# Side-chain changes in a minibinder against endoribonuclease L-PSP

The target was endoribonuclease L-PSP from Flavobacterium.

Target sequence: MPLFKDVVKMNTYIVNFNSELDLPIFRKIRNKFIGNADFPASTLVGVAVLGNKNWLIKIEAIAIVE

Starting binder: SPGPPRIVRVTALVPSKEPGHTKGVPKALPRLLLQLAQAINRERKRARGELATEEAEAALLAEEEAALAELEAELEEEEEQ

This is the structural model for those sequences.
């Protein structure tokens, strides 16, 4: 996807993360969106709660755009 | 001519009642990030058995579609300023 080429960092936060179950899912879905070229720097972490108790997943990205 | 390069931050949340930070970014990026987060969430729910009924599937789909529509509306408002 052309627009992911502008992304230089991506942080993913998942509530109640289970590495055996969720890590393969994250990798599969990320690869479908980003493909195999020039990945942004990526951080994936499990958290107990996000800023609102109802949120389950937060993805934050930093991009350089012209 | 285009302006100088800018560093922008984009946030997507699931479930989203409020889009994350989208000001000053290309319109496709917030939508793609939300769709990515939604896809991860859907597959997590499926693996945990939370989408075992047609009602559960339809409710999640409706929620996903509503969040994308609200994001697109907010992006249109931002461009009008």
């Amino acid at each position: 996807m052309p627009l992911f080429k502008d992304v230089v960092k991506m942080n993913t936060y998942i509530v109640n993360f289970n590495s055996e179950l969720d890590l393969p899912i994250f990798r599969k879905i990320r690869n479908k969106f980003i493909g195999n070229a020039d990945f942004p720097a990526s951080t994936l972490v499990g958290v107990a709660v996000l800023g609102n108790k109802n949120w389950l997943i937060k993805i934050e990205a930093i991009a350089i755009v012209e | 001519s285009p302006g100088p390069p800018r560093i922008v931050r984009v946030t997507a949340l699931v479930p989203s009642k409020e889009p994350g930070h989208t000001k000053g970014v290309p319109k496709a990026l917030p939508r793609l990030l939300l769709q990515l987060a939604q896809a991860i969430n859907r597959e997590r729910k499926r693996a945990r058995g939370e989408l075992a009924t047609e009602e559960a599937e339809a409710a999640l789909l409706a929620e996903e579609e509503a969040a994308l529509a609200e994001l697109e509306a907010e992006l249109e408002e931002e461009e009008e300023q």

All structures and effects on binding described here were predicted by computation, and none was measured.

## The helix near target F4 and the paired strand

The first candidate made the change L32Y in the binder's helix, where leucine lay against target L3 and F4. It underperformed the starting design in silico. Tyrosine kept F4 and reached target F33, hydrogen bonding to its backbone, but let go of L3. Binder V8 and L33 also lost contacts, so the larger ring may have disturbed the fit elsewhere.

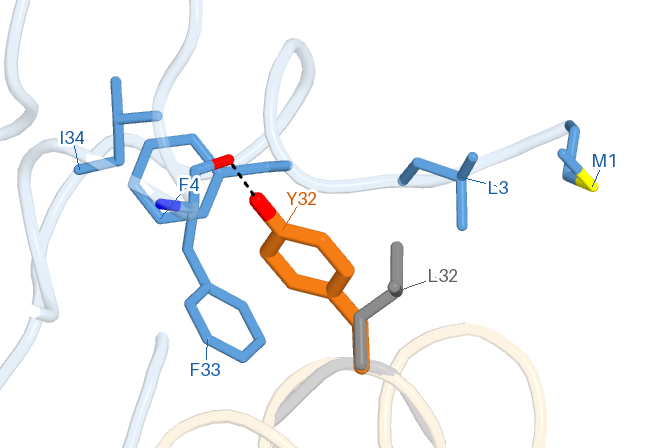
L32Y beside target L3, F4 and F33, with the old side chain in gray, the new one in orange and target residues in blue. These views use one predicted model apiece and draw its polar contacts as dashes; only those that persist from model to model count as bonds in the text.

R6K altered a strand residue that paired with the backbone of target V65 and also rested against that residue. This candidate underperformed, leaving the starting design as the current lead. The backbone bond survived, but binder positions 6, 8 and 26 all lost their packing with V65. New bonds between binder S16 and target N54 apparently could not make up for that loosened cluster.

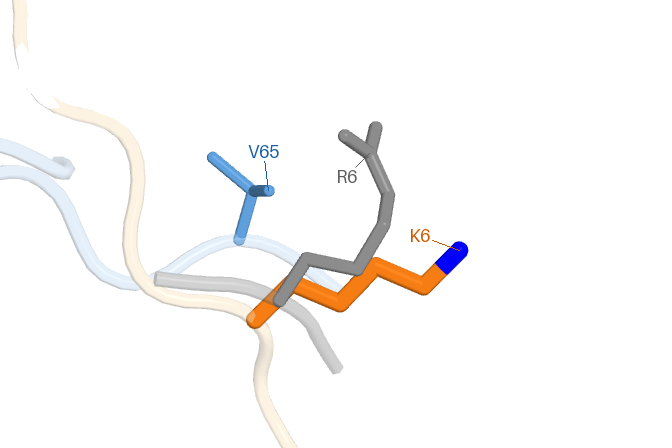
R6K next to target V65.

Further along the strand, A12K replaced an alanine whose backbone bonded to target I59. It came out about level with the current lead and was not kept. The binder settled into a different position, with K12 pairing to target A61 and A63, while binder R6 and V8 lost their backbone bonds to target V65 and A63. A similar result can therefore conceal a different strand alignment.

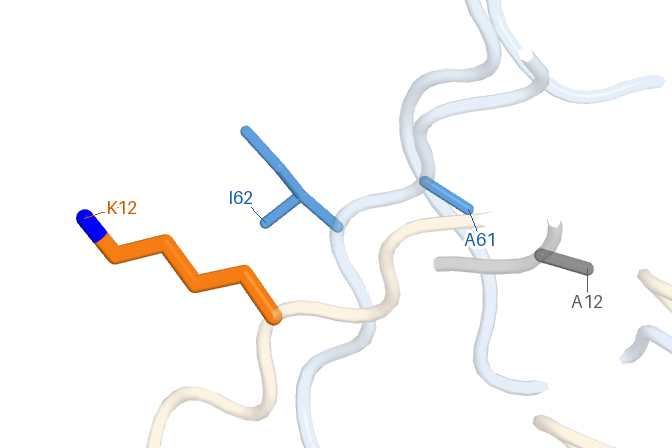
A12K near target A61 and I62, with the old binder laid onto the new pose.

L13V shortened a strand side chain that sat against target W55 and K58. The candidate outperformed the starting design in silico and became the current lead. Valine kept both partners, and the only contact lost was between binder L32 and target L3. The contacts did not explain the gain, although beta-branched residues favor strands and valine may have steadied this one.

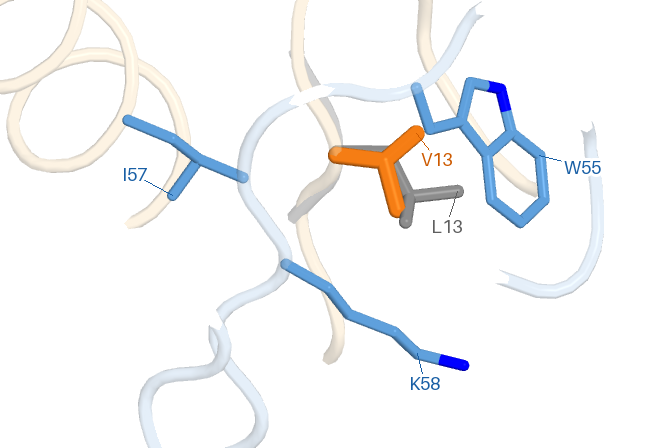
L13V alongside target W55, I57 and K58.

With V13 carried forward, A12V enlarged the alanine that met target I59 only through its backbone. The result was essentially unchanged, so alanine stayed. Valine added side-chain contact with I59, while binder L32 regained target L3 and binder A39 traded target F33 for I29. Extra nonpolar surface here seemed to bring little net benefit.

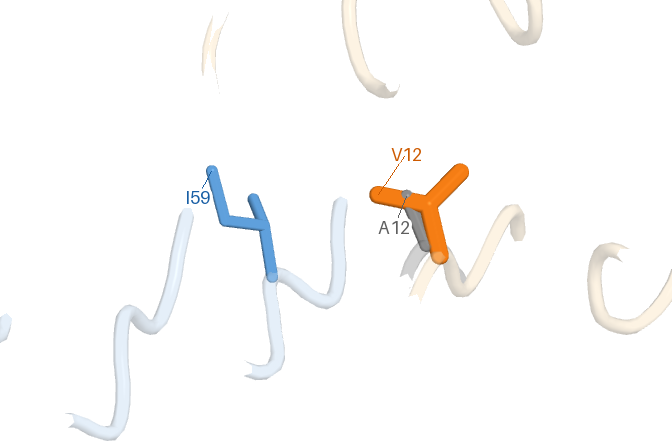
A12V beside target I59.

## The middle of the helix

A39E put a negative charge where a helix alanine had touched target F33. In silico, it underperformed the current lead by a wide margin. Glutamate contacted target I29 and F33 and formed a salt bridge with target K32, yet binder V8 lost its packing with target A63 and V65, and binder P15 left target W55. The charge pair probably could not offset a poorer strand fit and a carboxylate beside nonpolar residues.

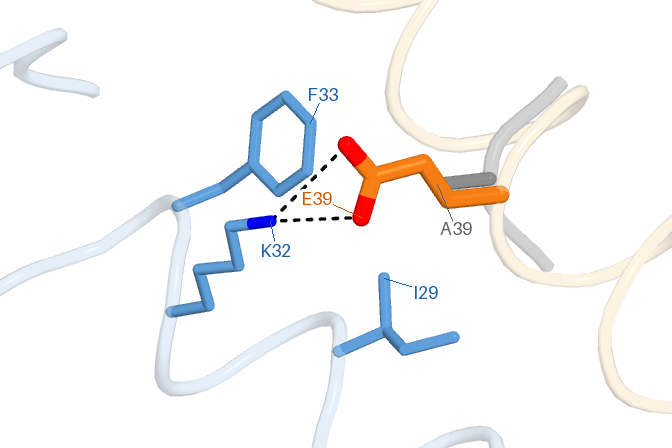
A39E with target I29, K32 and F33.

The next candidate, A37F, placed an aromatic ring where alanine's methyl group met target I59. It underperformed severely. No reliable bound arrangement emerged, so there were no new contacts to interpret. One plausible explanation is that the helix lay too close to the target here to accommodate phenylalanine.

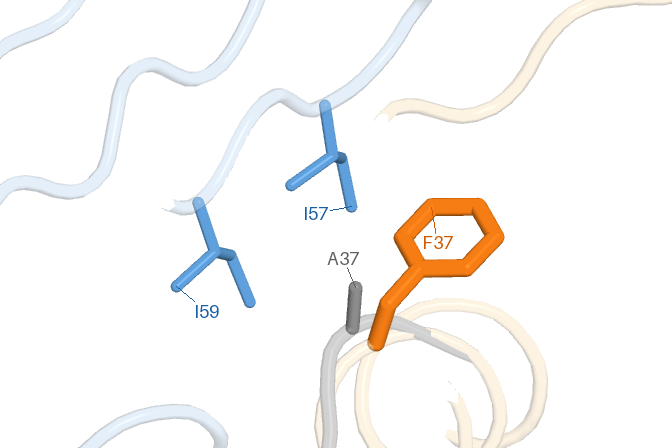
A37F near target I57 and I59.

## The N-terminal loop and the helix facing target I59

P5M changed a proline just ahead of the strand that only grazed target I64, V65 and E66. The candidate underperformed the current lead. Methionine made firmer contact with I64 and binder L32 picked up target L3, but binder V8 slipped off V65. Proline's rigidity may have been worth more than the added packing.

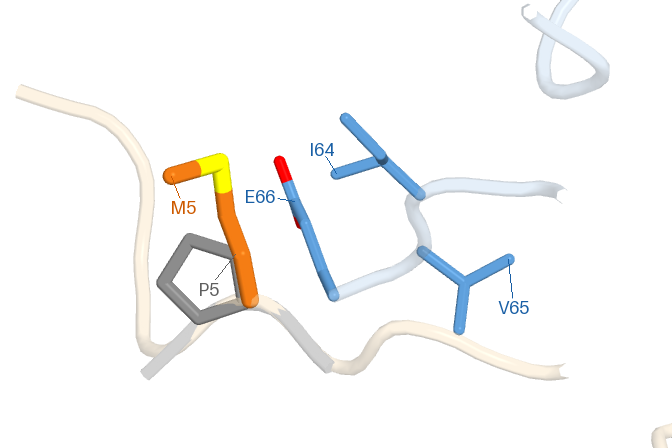
P5M beside target I64, V65 and E66.

In the helix, L33E replaced a leucine nestled against target F4, I59 and A61. This change underperformed in silico. Glutamate kept I59 and hydrogen bonded to the backbone of A61, but the binder moved, and its R6 paired with target N54 and L56 instead of V65. A charge in this nonpolar patch likely made the original alignment less favorable.

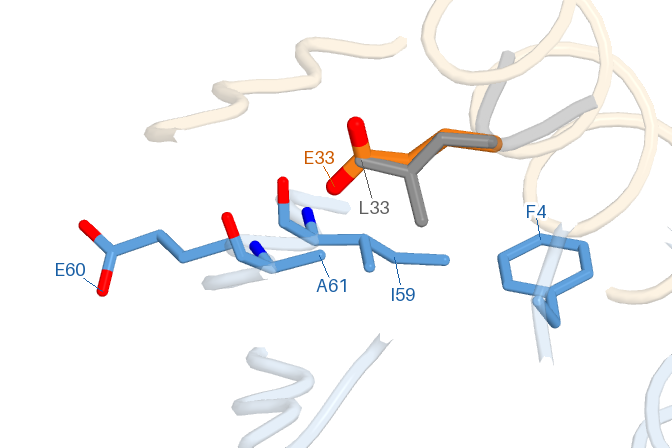
L33E among target F4, I59, E60 and A61.

L33T exchanged that same leucine, with its contacts to target F4, I59 and A61, for a small polar residue. It outperformed the current lead in silico and was carried forward with L13V. Threonine touched only I59, while binder L36 gained F4, binder R48 gained packing with target L21, and binder P15 lost target W55. The shorter side chain may have let the helix settle without the cost of burying glutamate's charge.

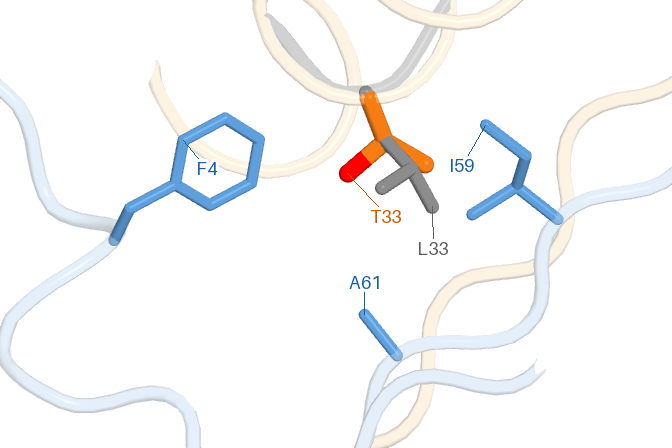
L33T with target F4, I59 and A61.

## The loops flanking the helix

K23P introduced proline at a loop position where lysine had no consistent partner on the target. The candidate underperformed the new lead. Proline found no partner either, although binder P15 and S16 gained contacts with target W55. Those gains did not explain the decline, which might have reflected a restricted loop backbone.

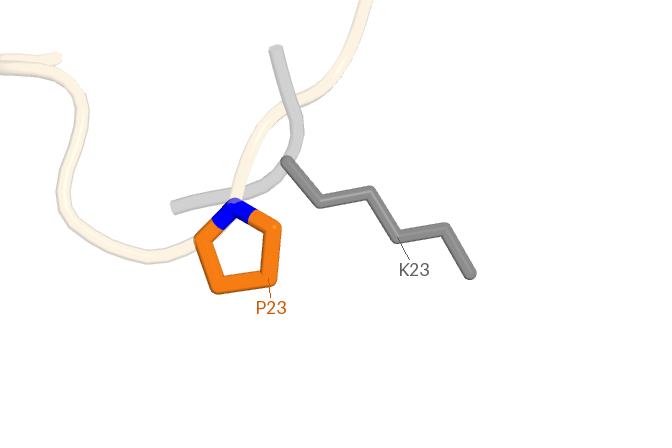
K23P in a binder loop, with no target residue close enough to be drawn.

Beyond the helix, A52S added a hydroxyl to another loop residue that lacked lasting contact with the target. It underperformed heavily in silico. Serine also stayed out of the interface, but binder V8 lost packing with target A63 and V65, and binder L36 lost target M10, while binder S16 and H21 gained contacts around target W55. The effect was presumably indirect, and its cause was unclear.

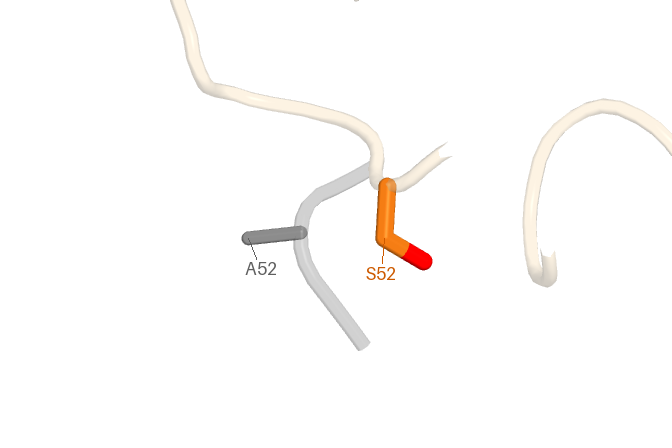
A52S in a binder loop, with no target residue within drawing range.

## The strand and the loop beside target V65

V13R put a long, positive side chain in place of the valine that touched target W55 and K58. Against the current lead, it underperformed. Arginine retained both contacts, and binder N41 gained target I57, but the new charge sat close to K58. Since leucine, valine and arginine all reached the same partners, repulsion and the loss of beta branching were the likely causes.

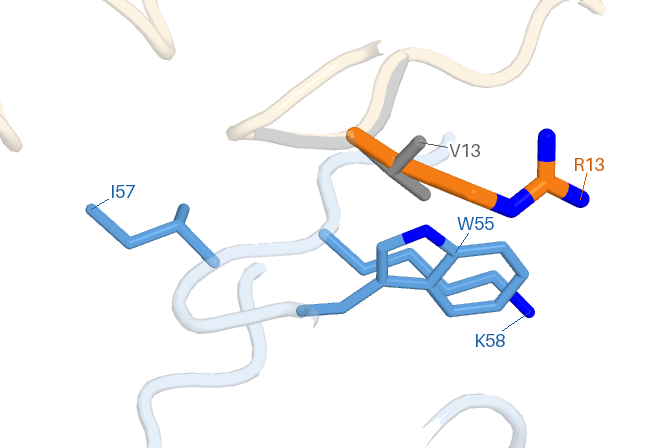
V13R alongside target W55, I57 and K58.

V10K changed a strand valine whose backbone paired with target A61. This candidate underperformed by a large margin. Lysine kept that bond, added one to the backbone of target I59 and lay against target K58, while binder R6 lost its hold on target V65 and binder V8 its packing with target A63. Neighboring positive charges and a weaker preference for strand geometry may have frayed the pairing.

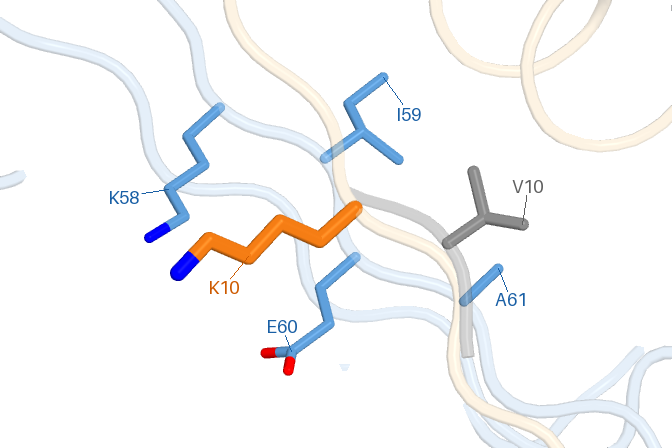
V10K with target K58, I59, E60 and A61.

P26Q replaced a loop proline that leaned on target V65. It greatly underperformed in silico. Glutamine made no persistent contact, and the strand slid so that binder R6 and V8 paired with target L56 and I57 rather than V65 and A63. The proline had probably helped set the alignment through its stiffness, its packing or both.

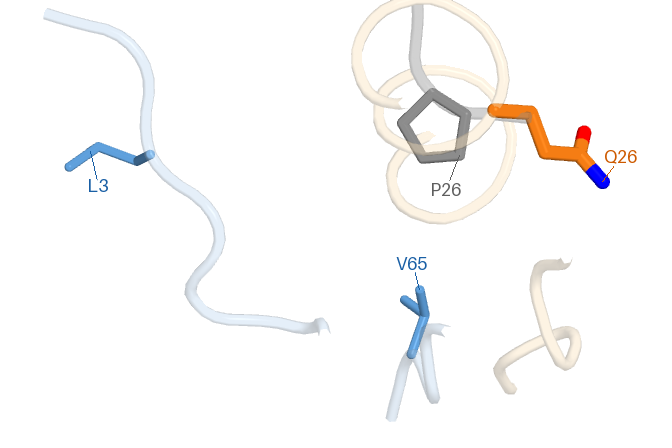
P26Q near target L3 and V65.

A12V was tried again, now with binder T33 present, at the alanine that bonded to the backbone of target I59. It roughly matched the current lead and was not adopted. Valine again added packing with I59, this time with no differences elsewhere, which suggested that the extra contact was worth little.

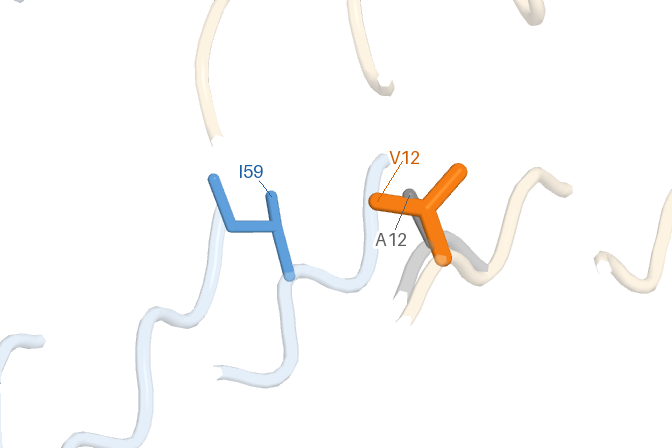
A12V beside target I59.

I7V trimmed a methyl group from a strand residue that only brushed target I62 and A63. Performance in silico was about the same, and isoleucine stayed. Valine was just as peripheral, which probably explained the tolerance, although binder A47 and R48 lost their packing with target L21.

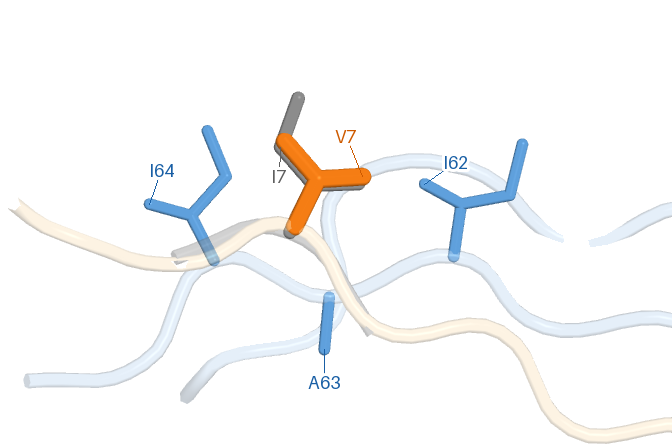
I7V near target I62, A63 and I64.

## The interface as a whole

The best design carried L13V and L33T. It far outperformed the starting design in silico, and its interface was predicted with confidence.

Final binder: SPGPPRIVRVTAVVPSKEPGHTKGVPKALPRLTLQLAQAINRERKRARGELATEEAEAALLAEEEAALAELEAELEEEEEQ

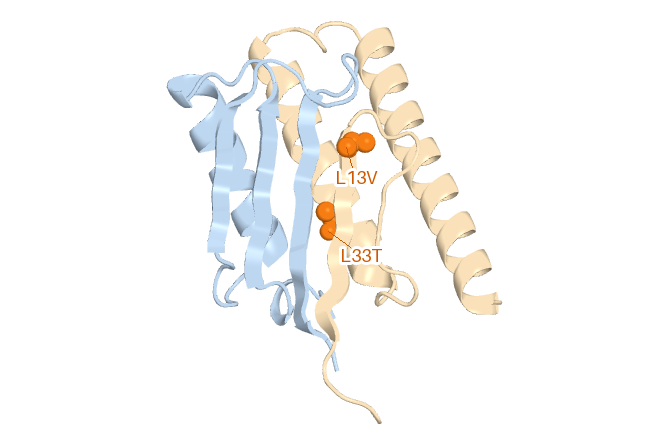
The whole final complex, with the target in pale blue, the binder in pale orange and the changed side chains, V13 and T33, as orange spheres.

The predictions favored a strand whose positions 6, 8, 10, 12 and 14 paired with the target backbone from V65 to L56. Binder R6, V8 and P26 gathered around target V65, and many underperforming candidates lost part of that cluster. Valine was the best residue tried at binder positions 10 and 13, whereas positions 7 and 12 tolerated the changes tested.

On the helix, the modelled interface used binder L29, L32, L36 and I40 to cover a nonpolar surface that included target F4, F26, I29, F33 and I59. Small, uncharged side chains were favored beside them, with threonine at 33 and alanine at 37 and 39. Binder R44 and R48 formed salt bridges with target D22, though no candidate tested their importance.

The predictions argued against aromatic bulk at binder positions 32 and 37, glutamate at 33 and 39, and positive charge near target K58. They also favored keeping binder loop residues P5, K23, P26 and A52 over the replacements tried. A new hydrogen bond or salt bridge did not improve predicted binding when the strand's existing contacts loosened with it.